# Shaping a minibinder against a Vibrio DUF1214 protein

The starting design is a 91-residue minibinder that rests mainly through helices 1 and 4 on its target, a DUF1214 domain-containing protein from Vibrio.

Starting design: QIEYYFRFFRRILRAFLKLLRKEKTEAVEEFAKFYEEKDPREFNLREVKEVLKIVEKFAKVVKKNKELKVAYEALKKILKKLIKKLKEEED

Target: MSAIAKLIYDSEPQIEATSDVKQISNNQSLTYRITKAEAESDLWSIVIIDGQSDEIADGGQQLITNIDNMNFHRELDGSLLIKISKYRPGDVSATNWLQAPEGSFYLVKYVYL

Co-folded model of the target and the binder:
């Protein structure tokens, strides 16, 4: 078995959390909170899924990973607030933003073991 | 730190390859040369760019599986970050 084949046996991403289905208007936003401990854990991705198609939502910002952990805006308690809105925020929330699609959506958090 | 990015690269790449193998069994062999003779800690700039080119070949295949698409997008993101960081270290 090649070295690459050995490495891929135990590495399937796992769903850690899935949100309820949501829908927002053009001027609304939602916030998804990640605690300090969760934000600083091992590798994760959070993706926004179109609630109708069950596929990754279309848009300019569909995925956040803790690859950018040093660039996230953090709350005083160290938590990370991910803002979900149809338009890019004009403030520091833009560093922690997922673009909501026109219809319904939900979020999935994957962890990579 | 560059080691931090390489740790994430390796984990995302493994997840991507496991899922890619399910959709296209022989595709993982295009990545074999990046593991067999290399210290697992680091890739150089040329190698990271080459991995990105190979990953992008599978843009259509990844549409067939949501988890594969997620891993693909994360992998492209980390490879682009690595390229930027490795170029900065050359300066």
């Amino acid at each position: 078995m090649s070295a690459i084949a050995k490495l891929i046996y135990d590495s399937e991403p796992q769903i850690e959390a899935t949100s309820d289905v949501k829908q927002i208007s053009n001027n609304q936003s939602l916030t998804y909170r990640i605690t300090k401990a969760e934000a600083e854990s091992d590798l994760w991705s959070i993706v926004i899924i179109d609630g109708q198609s069950d596929e990754i939502a279309d848009g300019g910002q569909q995925l956040i990973t803790n690859i950018d952990n040093m660039n996230f805006h953090r709350e005083l308690d160290g938590s990370l607030l991910i803002k979900i809105s149809k338009y890019r925020p004009g403030d520091v929330s833009a560093t922690n933003w997922l673009q909501a699609p026109e219809g319904s959506f939900y979020l999935v958090k994957y962890v990579y073991l | 730190q560059i080691e931090y990015y390489f740790r994430f690269f390796r984990r995302i790449l493994r997840a991507f390859l496991k899922l890619l193998r399910k959709e296209k069994t022989e595709a993982v062999e295009e990545f074999a040369k990046f593991y067999e003779e290399k210290d697992p800690r680091e890739f150089n700039l040329r190698e990271v760019k080459e991995v990105l080119k190979i990953v992008e070949k599978f843009a259509k295949v990844v549409k067939k599986n949501k988890e594969l698409k997620v891993a693909y997008e994360a992998l492209k993101k980390i490879l682009k970050k690595l390229i930027k960081k490795l170029k900065e270290e050359e300066d």

On binder helix 1, Phe8 and Ile12 cover target Leu43, Arg11 pairs with target Asp42, and Lys18 and Lys22 pair with target Glu12. Helix 4 lies against hydrophobic residues of the target's strands, with salt bridges from Lys66 to target Asp54 and from Lys77 and Lys81 to target Asp68. All structures and binding outcomes here are computed predictions, untested by experiment. Every mutation is in the binder, and each mutant is built on the running best.

1. Is the Val70 to Ala mutant predicted to bind more poorly than the starting design? No, it is predicted to bind better, and becomes the running best. On helix 4, valine touches target Val47, Ile56 and Tyr110, while alanine keeps only Tyr110. A smaller side chain may let the helix settle more comfortably, though the contacts alone do not explain the gain.

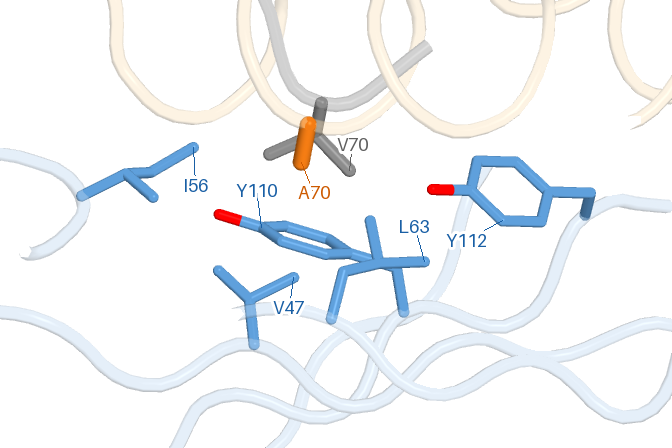
Val70 to Ala, with the old side chain gray, the new one orange, and target Val47, Ile56, Leu63, Tyr110 and Tyr112 blue. Throughout, dashed lines are the polar contacts of just the one model drawn; the description keeps to bonds found in a majority of the models.

2. If we introduce Arg21 to Lys, Tyr35 to Phe and Glu67 to Ser, should we expect improvement? No, expect a large decline. Beforehand, Arg21 grazes target Ile8 and Tyr9, Tyr35 touches target Ile4, and Glu67 lies against target Tyr110. The mutant cannot be placed reliably, so there are no new contacts to show which mutation is responsible.

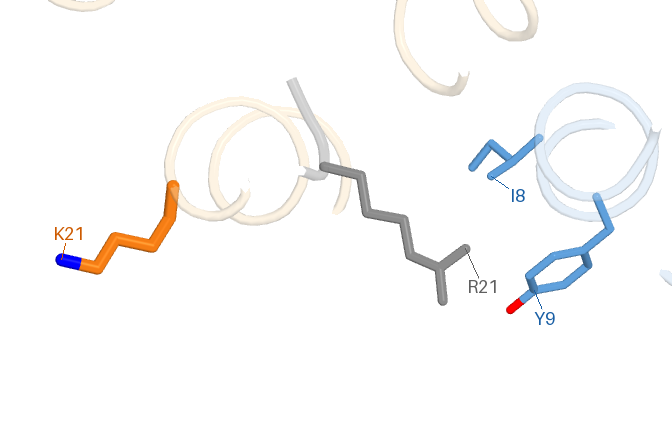
Arg21 to Lys, overlaid on the earlier pose beside target Ile8 and Tyr9.

3. Plainly, are Tyr35 to Phe and Lys66 to Ala predicted to help or harm binding? Neither, really, and they are not kept. Phe35 on helix 2 retains target Ile4 and adds Leu7. Ala66 on helix 4 gives up the salt bridge to target Asp54 and most contact with Ile49. A gain at one site may offset a loss at the other.

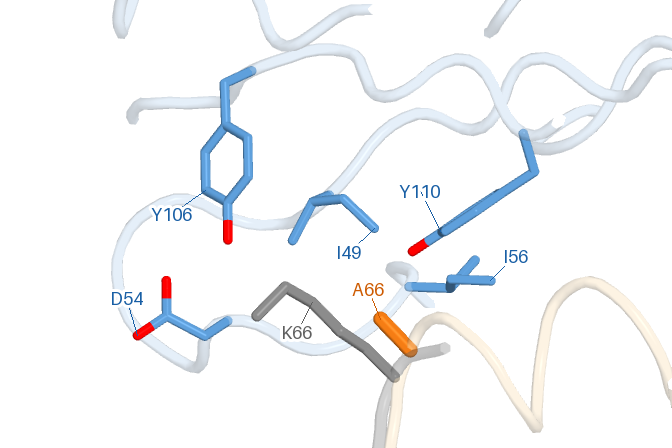
Lys66 to Ala, with target Ile49, Asp54, Ile56, Tyr106 and Tyr110.

4. Is the mutant with Tyr5 to Gln and Ile12 to Glu a poorer predicted binder than the running best? Yes, far poorer. On helix 1, Tyr5 normally covers target Ile67, and Ile12 meets target Leu43 and Tyr112. No dependable binding arrangement emerges with the replacements. Burying polar groups, especially a carboxylate, against this hydrophobic patch is probably costly.

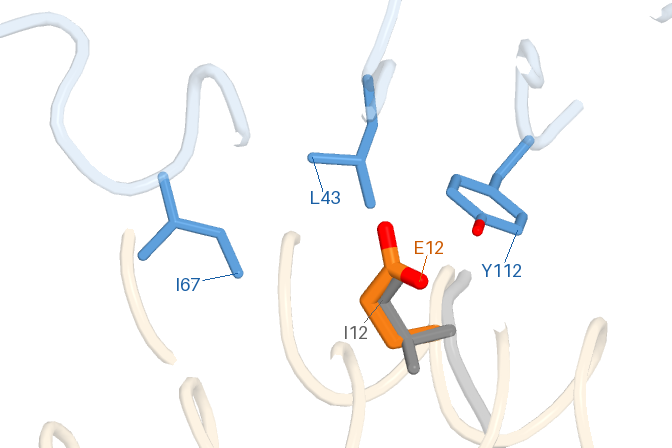
Ile12 to Glu, overlaid on the earlier pose beside target Leu43, Ile67 and Tyr112.

5. Should we expect Leu19 to Glu to improve the binder? No, expect a decline. Neither residue holds a steady target contact from this helix 1 position, so the cause is unclear. Nearby, binder Arg14 loses target Leu7 and its hydrogen bond to the Leu113 backbone, and binder Leu17 loses target Ile4, suggesting an indirect disturbance.

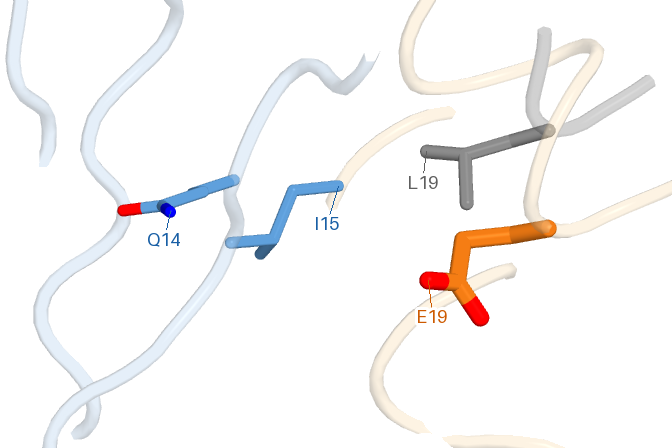
Leu19 to Glu, with target Gln14 and Ile15.

6. Do Ala32 to Ile and Glu67 to Pro help or harm predicted binding? They help, and both carry forward. Pro67 keeps glutamate's contact with target Tyr110 while removing a negative charge near target Glu16, which plausibly relieves repulsion. Position 32 on helix 2 goes from brushing target Ile4 to no lasting contact. Elsewhere, binder Lys22 regains its salt bridge to target Glu12. The credit belongs to the pair.

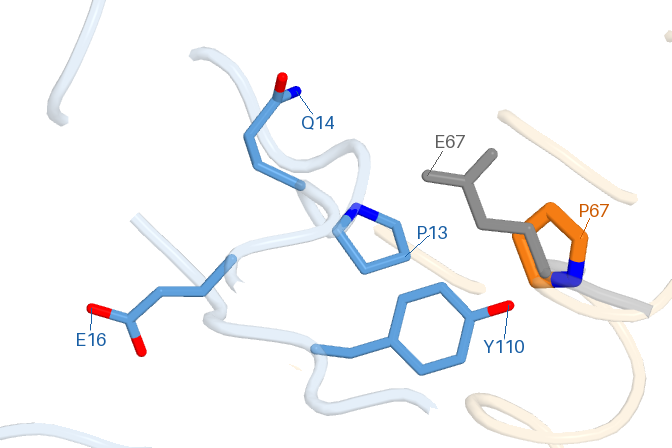
Glu67 to Pro, with target Pro13, Gln14, Glu16 and Tyr110.

7. Is the Lys69 to Met mutant predicted to be a poorer binder than the running best? Yes, a poorer one. Both side chains reach target Ile56 from helix 4, but only lysine forms a salt bridge with target Asp58. Methionine offers similar length without the charge, so losing that pairing is a likely cause.

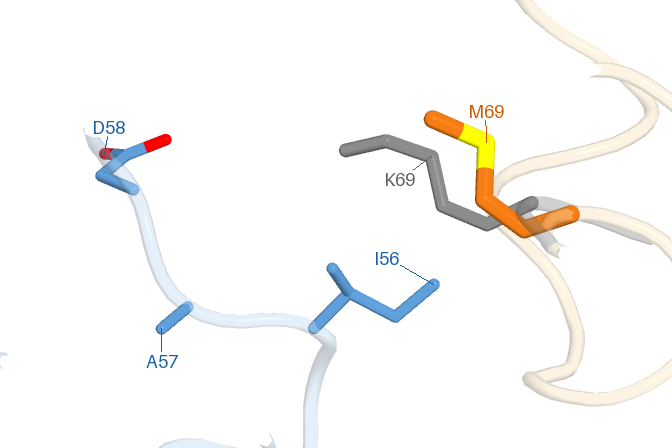
Lys69 to Met, with target Ile56, Ala57 and Asp58.

8. If we introduce Arg11 to Tyr, Leu19 to Met and Lys81 to Arg, should we expect improvement? No, expect a decline. Tyr11 only skims target Leu43, losing arginine's salt bridge to target Asp42 and hydrogen bond to the Tyr112 backbone. Met19 keeps target Pro13 but loses Glu12, and Arg81 keeps target Asp68 but loses Ile67. The polar losses at position 11 are plausible culprits, though not isolated.

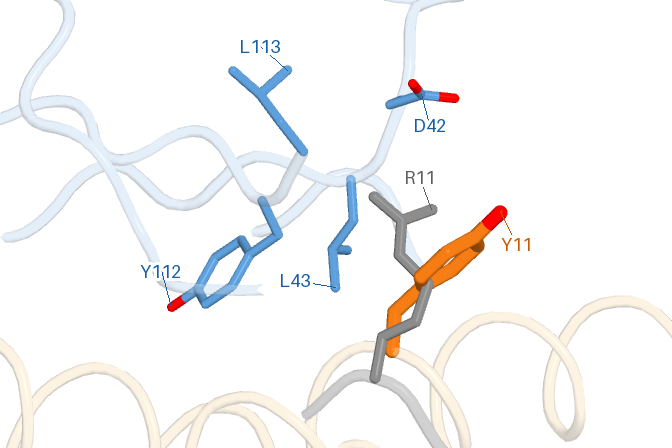
Arg11 to Tyr, with target Asp42, Leu43, Tyr112 and Leu113.

9. Are Lys22 to Arg and Ala74 to Ile predicted to help or harm? Neither, really, so the running best stands. Arg22 preserves the salt bridge to target Glu12. On helix 4, Ala74 scarcely reaches the surface, whereas isoleucine meets target Ser45, Leu63, Thr65 and Tyr112. Losses elsewhere, including binder Ala15 against target Tyr112, may cancel the added packing.

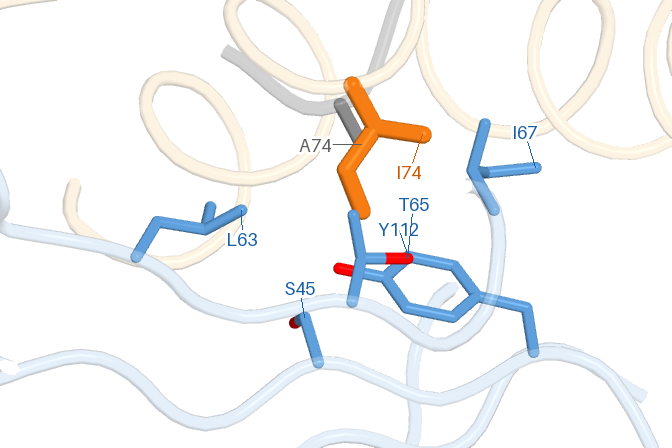
Ala74 to Ile, with target Ser45, Leu63, Thr65, Ile67 and Tyr112.

10. Is the mutant with Tyr5 to Lys and Lys66 to Glu expected to bind more poorly? Yes, much more poorly. Tyr5 had rested on target Ile67, and Lys66 on target Ile49 and Asp54, but the mutant's placement is too uncertain to read. A charge beside a hydrophobic residue and an acid beside an aspartate could both contribute.

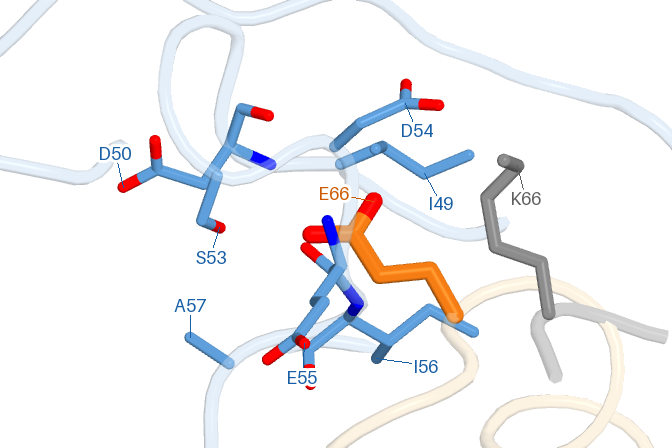
Lys66 to Glu, overlaid on the earlier pose near target Ile49, Asp54, Glu55 and Ile56.

11. If we introduce Glu73 to Leu, should we expect the binder to improve? Yes, improvement is expected, and Leu73 joins the running best. Glutamate hardly reaches target Leu63, while leucine settles against target Ile56, Gln62 and Leu63. A nonpolar side chain on this part of helix 4 appears to suit the largely hydrophobic surface, even though binder Lys69 loses its bridge to target Asp58.

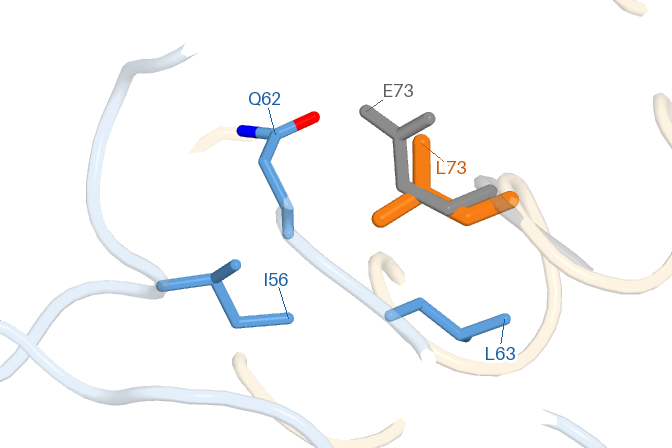
Glu73 to Leu, with target Ile56, Gln62 and Leu63.

12. Does Lys66 to Glu alone help or harm predicted binding? It harms. Glutamate keeps target Ile49 and hydrogen bonds to target Tyr110, but forfeits the salt bridge and backbone hydrogen bond with target Asp54. That acidic loop seems to prefer a positive partner. The decline is milder than in mutant 10, suggesting that Tyr5 to Lys contributed there, although the backgrounds differ.

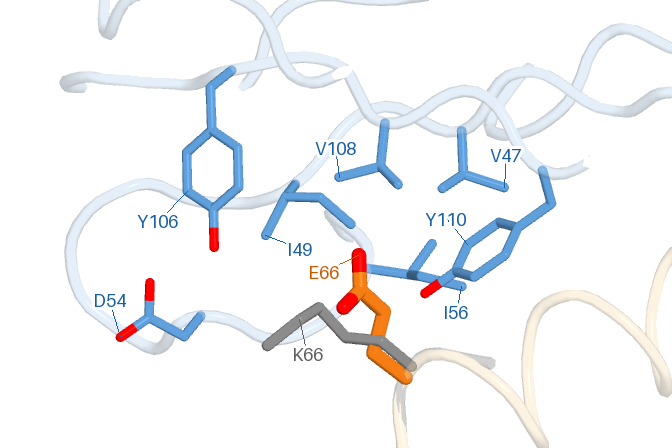
Lys66 to Glu, with target Ile49, Asp54, Tyr106 and Tyr110.

13. Is the mutant with Glu36 to Leu and Lys77 to Pro a poorer predicted binder? Yes, it is. Position 36 on helix 2 stays peripheral, brushing target Ile8 instead of Ala5. Pro77 loses lysine's packing against target Thr65, Ile67 and Asp68, along with the Asp68 salt bridge. Lacking a backbone amide hydrogen, proline may also disrupt the middle of helix 4.

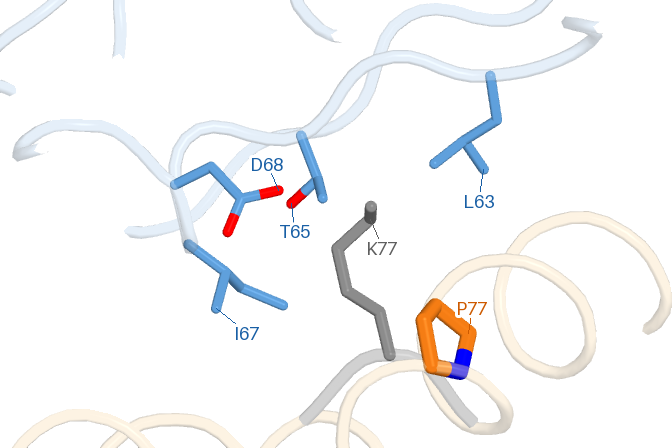
Lys77 to Pro, with target Leu63, Thr65, Ile67 and Asp68.

14. Should we expect improvement from Arg11 to Lys, Glu36 to Asn and Ala74 to Val? Yes, improvement is expected, and all three carry forward. Lys11 keeps the bridge to target Asp42, lies along target Tyr112 and Leu113, and hydrogen bonds to the backbone of Leu113 instead of Tyr112. Val74 meets target Leu43 and Leu63, where alanine offered little. Asn36 makes no stable contact. A closer fit at 11 and 74 is plausible, but their shares cannot be separated.

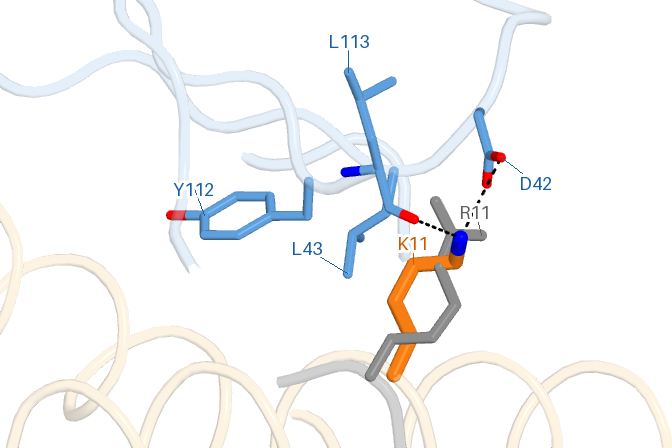
Arg11 to Lys, with target Asp42, Leu43, Tyr112 and Leu113.

15. Plainly, is Lys22 to Glu predicted to help or harm? Neither, really, and lysine stays. The mutation replaces a salt bridge to target Glu12 with neighboring negative charges, and binder Lys11 loses its packing against target Tyr112. The contacts do not explain this tolerance, though water may screen the charges at this end of helix 1.

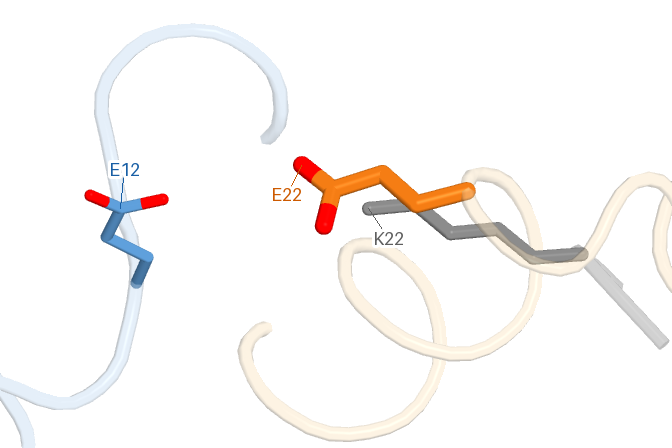
Lys22 to Glu, with target Glu12.

16. Is the mutant with Leu73 to Phe and Val74 to Phe predicted to bind more poorly than the running best? Yes, more poorly. Phe73 loses target Gln62 and only grazes Leu63. Phe74 trades target Leu43 and Leu63 for Ser45, Thr65, Ile67 and Tyr112. Binder Tyr4 and Lys11 also lose their polar links to target Asn66 and Asp42, respectively, so the rings together may be bulky enough to unseat helix 1.

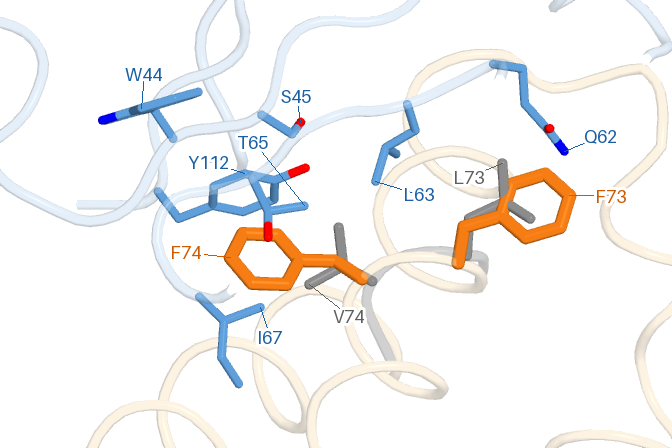
Leu73 to Phe and Val74 to Phe, with target Ser45, Gln62, Leu63, Thr65, Ile67 and Tyr112.

17. If we introduce Glu90 to Gln, should we expect improvement? No, expect no meaningful change, and the mutation is dropped. Neither side chain engages the target from the far end of helix 4, which probably explains why removing the charge matters little.

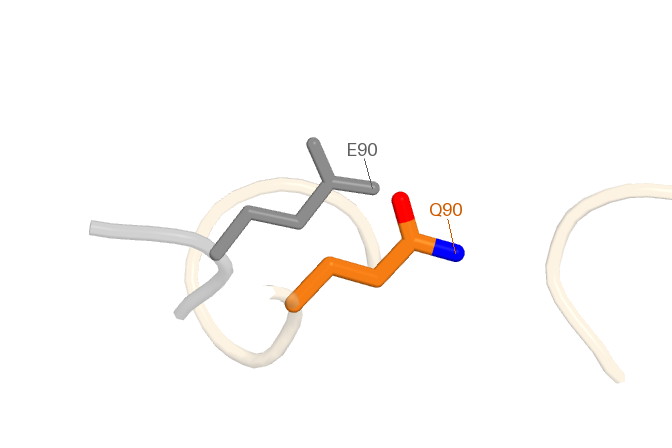
Glu90 to Gln, with no target residue close enough to draw.

18. Do Pro40 to Ile and Lys69 to Tyr help or harm predicted binding? Neither, and they are not kept. Loop position 40 has no steady target contact either way, and Tyr69 preserves lysine's contact with target Ile56. Unlike in mutant 7, Lys69 has no bridge to target Asp58 left to lose, and binder Lys63 now forms one, which may explain the tolerance.

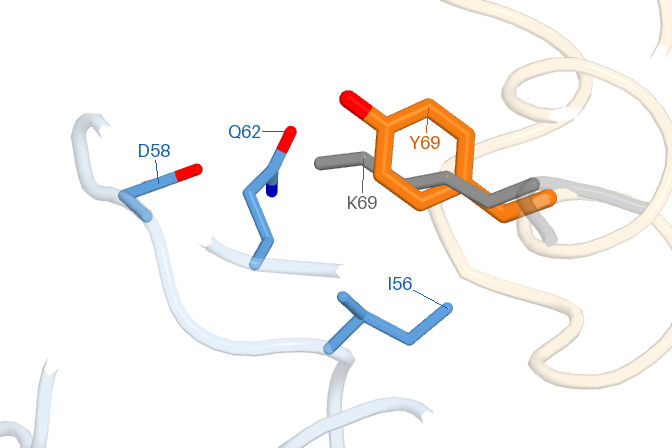
Lys69 to Tyr, with target Ile56, Asp58 and Gln62.

19. Is the Arg14 to Lys mutant a poorer predicted binder than the running best? No, an equivalent one, so arginine stays. On helix 1, arginine skims target Ser11, whereas lysine rests on target Leu7, and binder Lys18 gains a hydrogen bond to the target's Ser11 backbone. With the charge preserved, these rearrangements seem to matter little.

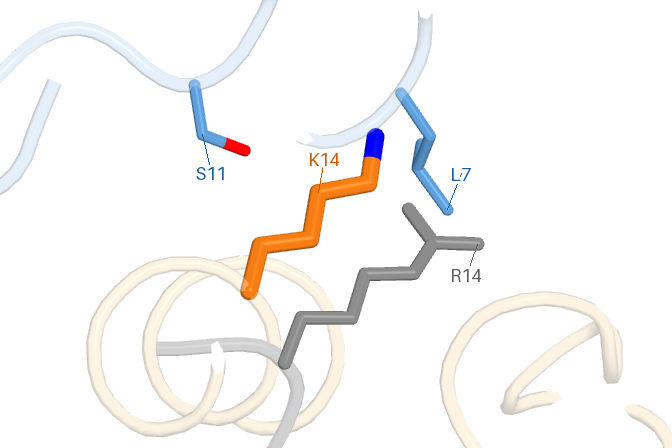
Arg14 to Lys, with target Leu7 and Ser11.

The best design overall is mutant 14, which carries Arg11 to Lys, Ala32 to Ile, Glu36 to Asn, Glu67 to Pro, Val70 to Ala, Glu73 to Leu and Ala74 to Val. It is predicted to bind far better than the starting design, with a confidently modelled interface.

Final design: QIEYYFRFFRKILRAFLKLLRKEKTEAVEEFIKFYNEKDPREFNLREVKEVLKIVEKFAKVVKKNKPLKAAYLVLKKILKKLIKKLKEEED

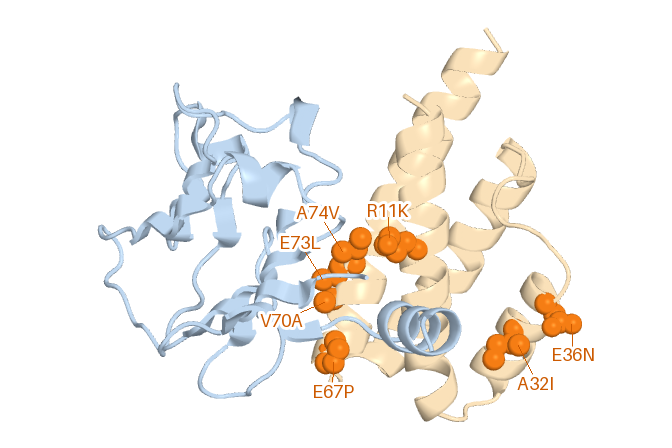
The final complex, with the target pale blue, the binder pale orange and side chains that differ from the start as orange spheres.

Against this target, the predictions favor a hydrophobic center with carefully sized side chains. On helix 4, that means a small Ala70 and an uncharged Pro67 against target Tyr110, Leu73 against target Gln62 and Leu63, and a modest Val74 against target Leu43 and Leu63. Of these, Ala70 and Leu73 have the clearest support, since each was introduced alone. On helix 1, Phe8 and Ile12 cover the patch formed by target Leu43, Ile67 and Tyr112.

Around that center, the predictions favor positive side chains facing the target's acidic loops: Lys11 at target Asp42, Lys66 at target Asp54, and Lys77 and Lys81 at target Asp68. Binder positions 14, 22 and 90 tolerate the changes tried, while the charge at 69 seems to matter when it pairs with target Asp58. The predictions disfavor glutamate at binder positions 19 and 66. On the less direct evidence of combined mutations, they also disfavor charged or strongly polar replacements at 5 and 12, tyrosine at 11, paired phenylalanines at 73 and 74, and proline at 77.